# Editing a nanobody against a carboxypeptidase regulatory-like domain

Our target was a carboxypeptidase regulatory-like domain-containing protein from Cytophagales.

Target sequence: MFKKVIYTLVALLGFTLCTQAQTAPQSIITGKITDENGTAIKAKIRLIDVAENKVIGEVNETTPSKEHHFEFKGNYQEGKYLMYVSAAGYMFYSTYIALDYSEKTPKILNIRLKKLK

Starting nanobody, numbered sequentially along the chain: QVQLVESGGGLVQAGGSLRLSCAASGFPSRIYFLYWYRQAPGKEREWVAAIETLEGETEYADSVKGRFTISRDNAKNTVYLQMNSLKPEDTAVYYCYVNQGRDYWGQGTQVTVSA

In silico complex, binder last:
């Protein structure tokens, strides 16, 4: 059984905020963003809480690495999320993601973007 | 279930304007991105415009840039295509398309631009 970890983001605006979660944030979702040929693309990624219609995770620009171009780390609540990917000149891509920490993490999502034509 | 419904097509003279609407329903949330495509008789369907609705990113095909404007009304889950300075070569069936979990296509609306 995986330990459920709640990530509490401590913003410095909140000097009065108690540091709640001392548990290190865990990797929740990782993957690669490429074109149709497998070449890495600089992309923007957003993770959206579907119920709240709010962005709760952001990658402003992917960075290629040998294992993953993006990562969402943190203590996200279990539930349904929408992840979307945008890059100039490419079609937007999205997928629904169910976070269930009884399953193995991180979820690995490798995405090939199609050119706008 | 999930539906995309286009409206606003019709007959217009060259130089005129039309505004197309794409109303989305049955999605678990608001639409986050939408494309307009068009297909003239005997031609392949071609991309026209795209919008990401949360932050407002837009892109346009070169053939329509400067003449067409895509916009959204998130409260109504509706996306619009304002088409100005219409030309006979803009004559086509216009489709909205959403890829949000899977591919969704509308039924299309006919736009006819007469000389």
């Amino acid at each position: 059984m995986f330990k459920k970890v709640i990530y509490t983001l401590v913003a410095l605006l909140g000097f009065t905020l108690c540091t709640q979660a001392q548990t290190a944030p865990q990797s929740i979702i990782t993957g690669k963003i490429t074109d149709e040929n497998g070449t890495a693309i600089k992309a923007k990624i957003r993770l959206i809480d579907v119920a709240e219609n709010k962005v709760i995770g952001e990658v402003n620009e992917t960075t290629p690495s040998k294992e993953h171009h993006f990562e969402f780390k943190g203590n996200y609540q279990e539930g349904k999320y929408l992840m979307y990917v945008s890059a100039a000149g490419y079609m937007f891509y999205s997928t629904y993601i169910a976070l269930d920490y009884s399953e193995k993490t991180p979820k690995i999502l490798n995405i090939r973007l199609k050119k706008l034509k | 279930q999930v539906q995309l419904v286009e409206s606003g097509g019709g007959l217009v003279q060259a130089g005129g304007s039309l505004r197309l609407s794409c109303a989305a329903s049955g999605f678990p949330s608001r639409i986050y991105f939408l494309y307009w495509y068009r297909q003239a008789p005997g031609k392949e369907r071609e991309w026209v415009a795209a919008i990401e609705t949360l932050e407002g990113e837009t892109e346009y095909a070169d053939s329509v840039k400067g003449r067409f404007t895509i916009s959204r009304d998130n409260a109504k889950n509706t996306v619009y295509l304002q088409m100005n300075s219409l030309k006979p070569e803009d004559t086509a069936v216009y489709y909205c398309y959403v890829n949000q979990g899977r591919d969704y296509w509308g039924q299309g609306t006919q736009v006819t631009v007469s000389a």

Every structure and every change in binding described here was predicted by computer, not measured at the bench.

## E57M

We began with E57M, in the binder's CDR2, and predicted affinity was about the same. The glutamate had formed a salt bridge with the target's K44, while methionine lay against the target's F92 instead. Perhaps the nonpolar contact made up for the lost charge pair. We kept the starting design as the current lead.

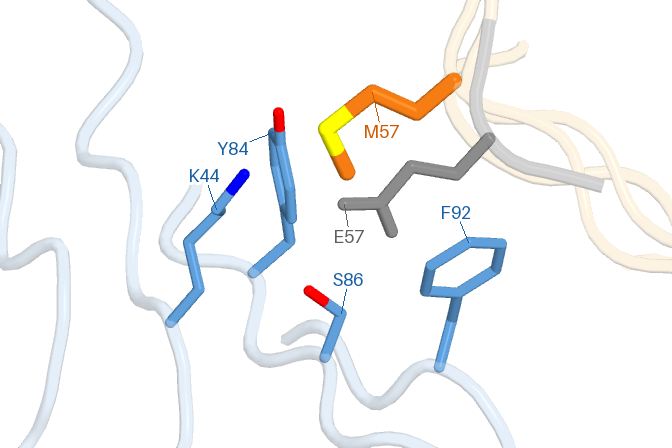
E57M near target K44, Y84, S86 and F92, with the old side chain in gray, the new one in orange and the target's residues in blue. Here and below, any dashes link polar atoms that lie close in one sampled model; the discussion ignores those that don't recur across predictions.

## F33L

Next came F33L, in CDR1, which the calculation neither favored nor disfavored. Phenylalanine had rested on target F92 and S94. Leucine held on to F92 and reached Y84 and Y93, although the binder's Y35 lost target L116 and its W47 lost a backbone hydrogen bond to target K117. Leucine seemed an adequate partner for this aromatic patch, but F33 stayed.

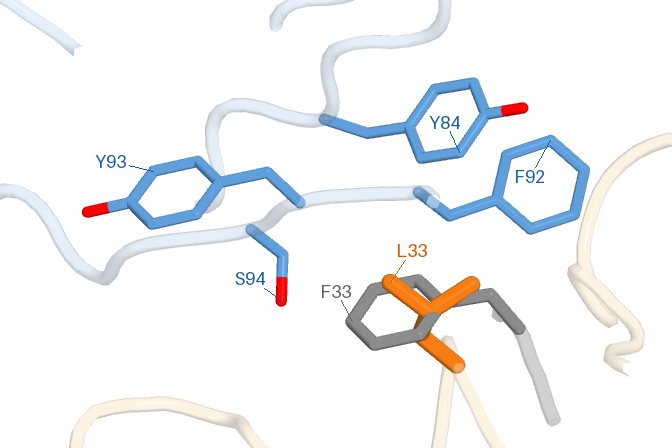
F33L with target Y84, F92, Y93 and S94.

## G101I

With G101I, in CDR3, predicted affinity was higher. Glycine had only grazed target S94 and Y96, yet isoleucine made no steady contact in this model, and the binder's L54 lost touch with target V55. So the contacts did not explain the gain. A branched side chain in place of flexible glycine may have steadied the loop. This mutant became the current lead.

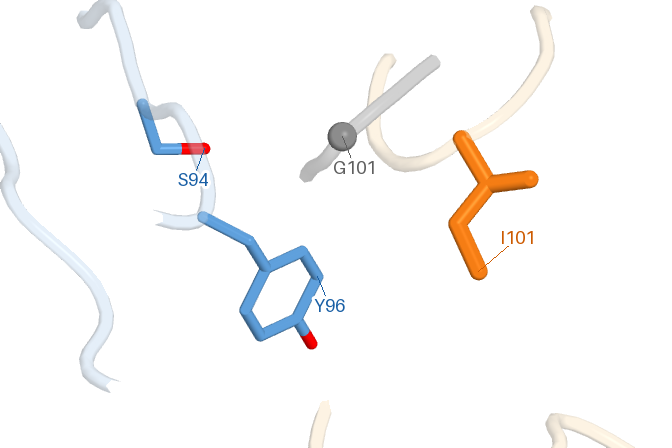
G101I with target S94 and Y96.

## Y32L

Back in CDR1, Y32L had a neutral predicted effect. The tyrosine ring had covered the target's nonpolar I48 and L82, whereas leucine merely brushed L82 and S94. That suggested the ring's contacts were not essential, though we left the edit behind.

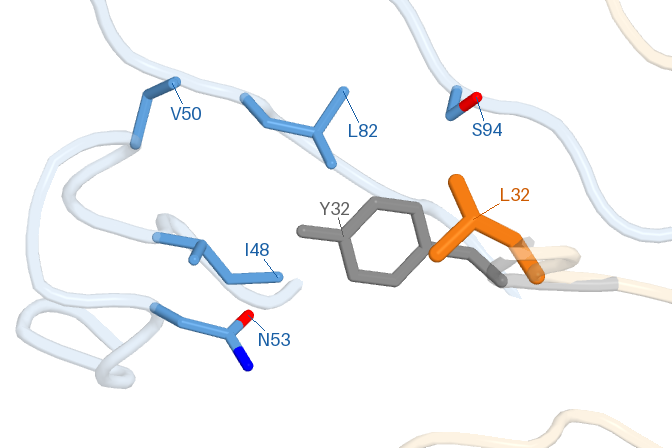
Y32L amid target I48, V50, N53, L82 and S94.

## Y35F

The calculation disfavored Y35F, at the end of CDR1. Tyrosine had nestled against target M91, F92 and L116 and made a hydrogen bond to the backbone of F92. Phenylalanine lacks the hydroxyl for that bond, and it sat against Y84 and F92 in a shifted pose. The binder's W47 lost target K117, while its Y37 and E44 picked up L116 and K117, respectively. The hydroxyl probably helped hold the binder in register, and we kept it.

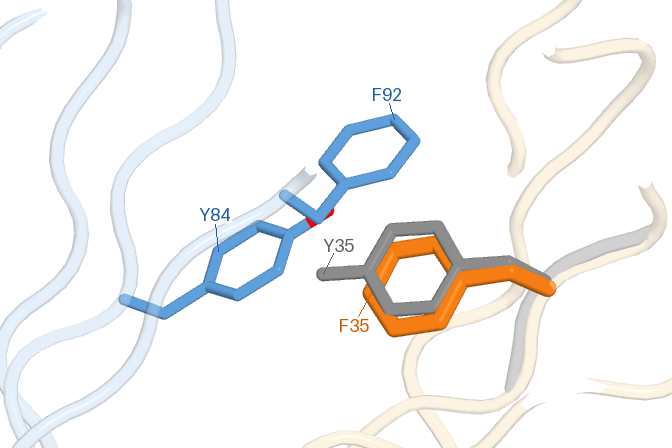
Y35F with target Y84 and F92, the old binder laid onto the new pose.

## R30L

Predicted affinity held steady with R30L, in CDR1. Leucine leaned on target N53, as arginine had. Nearby, the binder's I31 took over target L82 from Y32, and its L54 gained target R46 and V55, while Y35 lost its packing with target F92. The positive charge appeared dispensable, and the current lead stood.

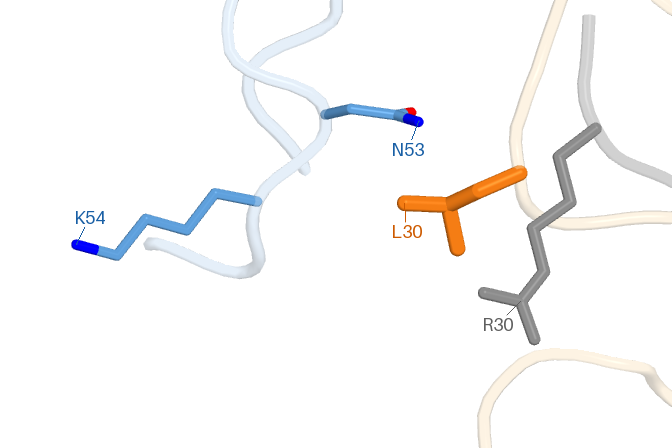
R30L with target N53 and K54, the old binder laid onto the new pose.

## L54T

The CDR2 edit L54T made no real difference to the prediction. In the current lead, leucine had lain against target I48 and N53. The smaller, more polar threonine only skimmed V55 and Y84. Meanwhile the binder's Y97 and I101 gained contact with target M91 and T95, respectively, which may have offset the loss. We kept leucine.

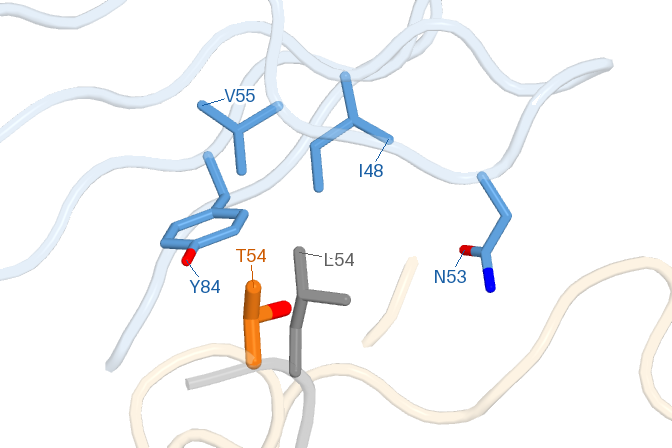
L54T with target I48, N53, V55 and Y84.

## R30K

We returned to CDR1 with R30K, and the predicted effect was neutral. Lysine preserved both the positive charge and the contact with target N53. As one might expect of so conservative a swap, little changed, and it was not carried forward.

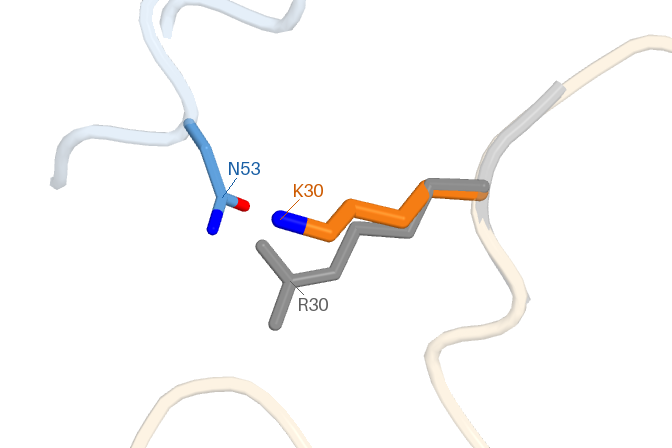
R30K beside target N53.

## R30A

R30A, at the same CDR1 position, left predicted affinity essentially unchanged. Alanine was too short to keep a steady contact with target N53. The binder's I31 gained target I48 and its L54 gained R46 and V55, while Y32 lost L82. Taken together, leucine, lysine and alanine suggested that neither charge nor length mattered much here. Arginine remained.

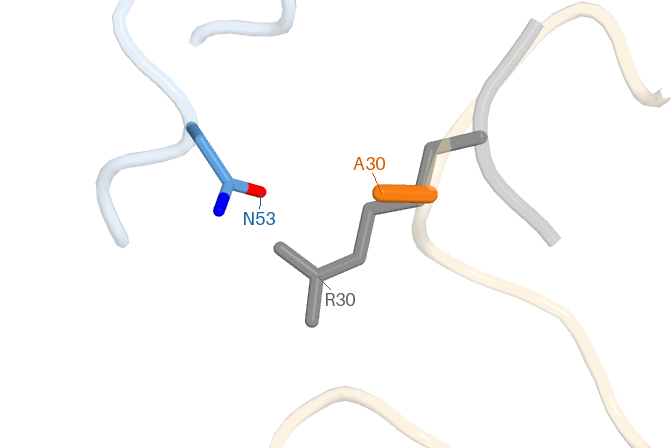
R30A beside target N53.

## S29R

One residue earlier in CDR1, the calculation was indifferent to S29R. Serine had just reached target Y96. Arginine made fuller contact with that ring, but also brought its positive charge close to target K80. Better packing and charge repulsion may have cancelled, and we stayed with serine.

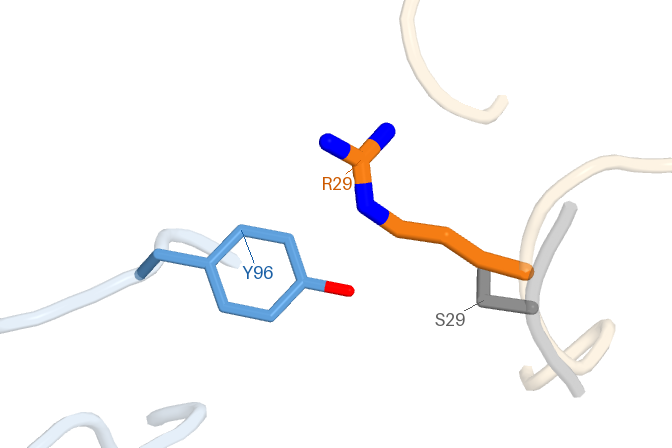
S29R beside target Y96.

## E55D

For E55D, in CDR2, the predicted effect was positive. Glutamate had formed a salt bridge with target R46 and a hydrogen bond with Y84. Aspartate, one carbon shorter, paired with both K44 and R46, so the shorter reach apparently placed the charge better for this basic patch.

Elsewhere, the binder's L54 traded target I48 for Y84, its N99 gained a hydrogen bond to the backbone of target F92, and its I101 met target L82. This mutant, carrying G101I and E55D, became the current lead.

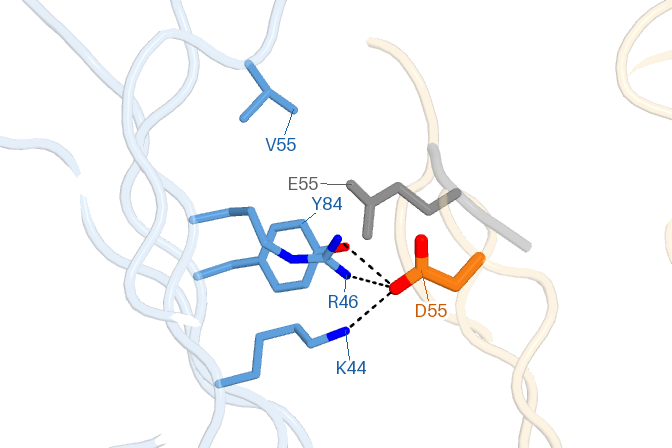
E55D with target K44, R46, V55 and Y84.

## E52F

Predicted affinity was much lower with E52F, also in CDR2. Glutamate had accepted a hydrogen bond from target Y84 and rested against F92. Phenylalanine could not make that bond and lay on I48 and V55 instead. The binder's F33 lost target S94, and its Y35 lost M91 and L116. New contacts from binder L54 and Q100 did not compensate. A bulky ring seemed to unsettle the core where a polar partner for Y84 had fitted, so E52 stayed.

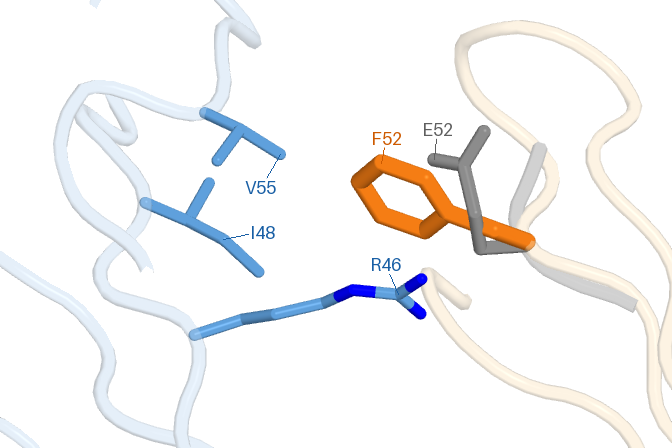
E52F with target R46, I48 and V55, the old binder laid onto the new pose.

## Q100N

Q100N, in CDR3, was strongly disfavored by the calculation. Glutamine had only a glancing contact with target S94, and asparagine had no steady one, so that alone hardly explained the result. But look at the neighbors: the binder's N99 lost its hydrogen bond to the backbone of target F92, and the backbone of I101 lost its bond to target S94. Shortening the side chain may have changed how the loop lay along that strand. We kept glutamine.

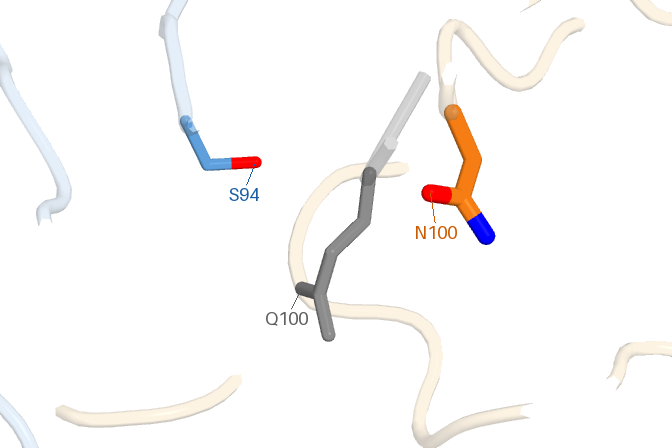
Q100N beside target S94.

## E59L

The predicted effect of E59L, in CDR2, was negative. Glutamate had touched A88 in a target loop and hydrogen-bonded to the backbone of G89. Leucine joined the nonpolar cluster of target M91, F92 and L116, and the pose shifted. Despite some new contacts, the binder's Y35 lost target L116, W47 lost K117, and E52 lost its hydrogen bond to Y84. The polar tether was probably worth more than the added hydrophobic contact, and the current lead was unchanged.

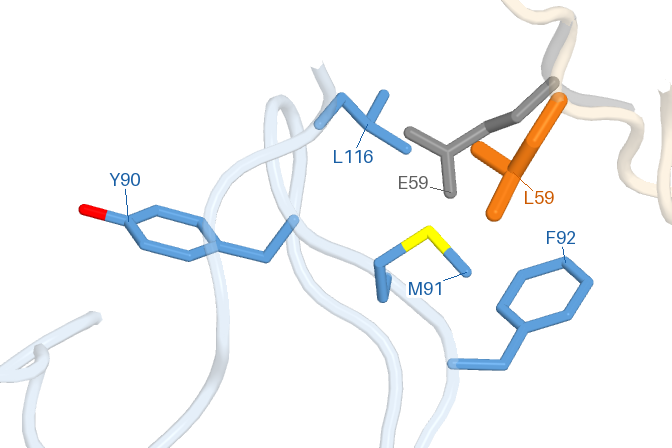
E59L with target Y90, M91, F92 and L116, the old binder laid onto the new pose.

## Y35W

With Y35W, in CDR1, predicted affinity was far lower. Tryptophan still touched target F92 but gave up tyrosine's contacts with M91 and L116 and its hydrogen bond to the F92 backbone. The binder's W47 also lost target K117, and E59 lost A88 and G89. Both replacements at position 35 had removed the hydroxyl, and here extra bulk likely added to the cost. Tyrosine stayed.

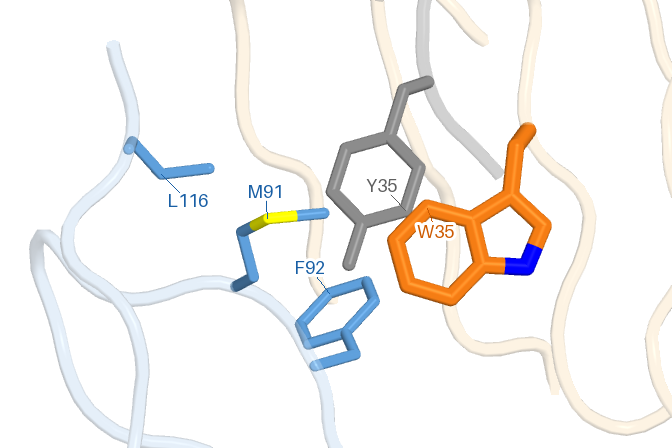
Y35W with target M91, F92 and L116.

## D55W

In CDR2, D55W had a large negative predicted effect. Aspartate's salt bridges to target K44 and R46 gave way to a ring spread over R46, I48 and V55. The binder's E57 picked up a salt bridge to R46, but its Y32 lost target I48 and N53, and E52 lost its hydrogen bond to Y84. This fitted the idea that the basic patch preferred a compact acid, and we retained aspartate.

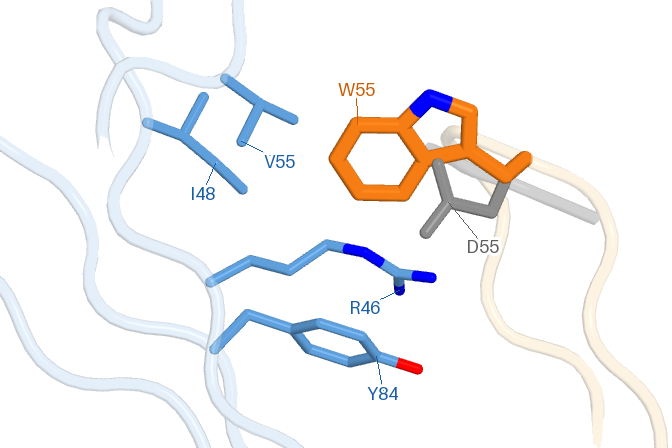
D55W with target R46, I48, V55 and Y84, the old binder laid onto the new pose.

## R102G

The calculation favored R102G, in CDR3. Neither arginine nor glycine made steady contact with the target, so the effect was presumably indirect. The binder's framework residue Y37 gained contact with target K117, including a hydrogen bond to its backbone, while L54 lost target Y84. Glycine may have let the loop relax, or removing a positive charge may have suited a lysine-bearing surface. This mutant became the current lead.

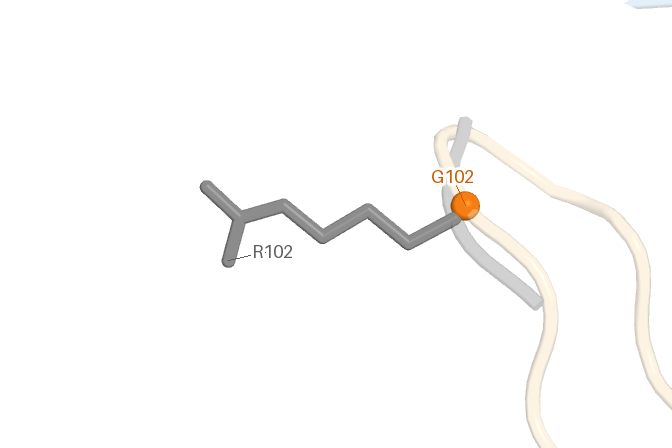
R102G, with no target residue close enough to be drawn.

## F33V

F33V, in CDR1, gave a sharply lower predicted affinity. Phenylalanine had spanned target Y84, F92 and S94, and valine reached only F92. Next door, the binder's Y32 lost target I48, N53 and L82, and new contacts from S29 and I31 did not make up the difference. Since leucine had been tolerated in the starting design, the likely problem was valine's short, branched shape rather than the missing ring. We kept F33.

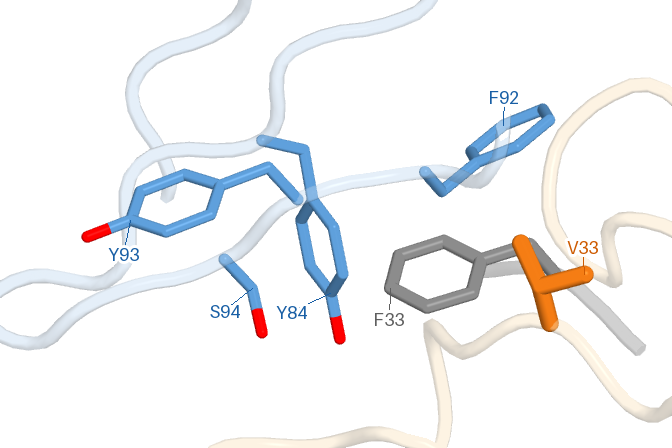
F33V with target Y84, F92, Y93 and S94.

## What this target wanted from a binder

The best design combined G101I, E55D and R102G. Its predicted affinity was far higher than at the start, and its interface was modelled with confidence.

Final sequence: QVQLVESGGGLVQAGGSLRLSCAASGFPSRIYFLYWYRQAPGKEREWVAAIETLDGETEYADSVKGRFTISRDNAKNTVYLQMNSLKPEDTAVYYCYVNQIGDYWGQGTQVTVSA

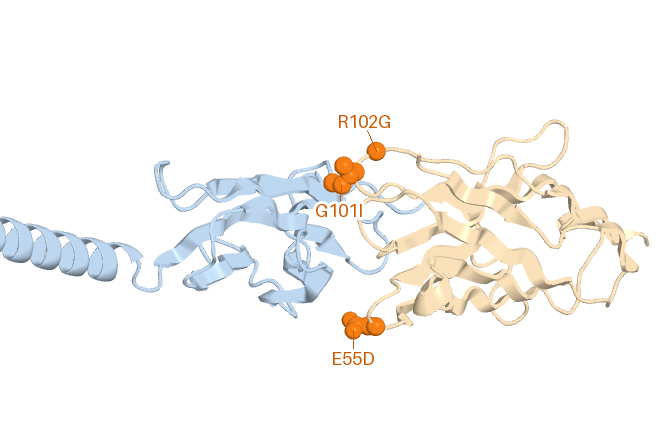
The whole final complex, with the target in pale blue, the binder in pale orange and the side chains that differ from the start as orange spheres.

At the core, the predictions favored a sizeable hydrophobic residue at binder position 33, against target Y84 and F92, and tyrosine at 35, fitting among target M91, F92 and L116 and bonding to the F92 backbone. Beside them, the binder's framework residues Y37 and W47 held the target's tail at K117.

In CDR2, they favored acids: aspartate at 55 for target K44 and R46, glutamate at 52 for target Y84, and glutamate at 59 for the backbone of target G89. In CDR3, they favored glutamine at 100, isoleucine at 101 and glycine at 102. In the final model, that isoleucine lay along target L82, S94, T95 and Y96. Binder positions 29, 30, 32, 54 and 57 tolerated the edits tried.

What the predictions disfavored was shortening the side chains at 33 or 100, removing the hydroxyl at 35, and replacing the acids at 52, 55 or 59 with hydrophobic residues, even when those found new surface to touch.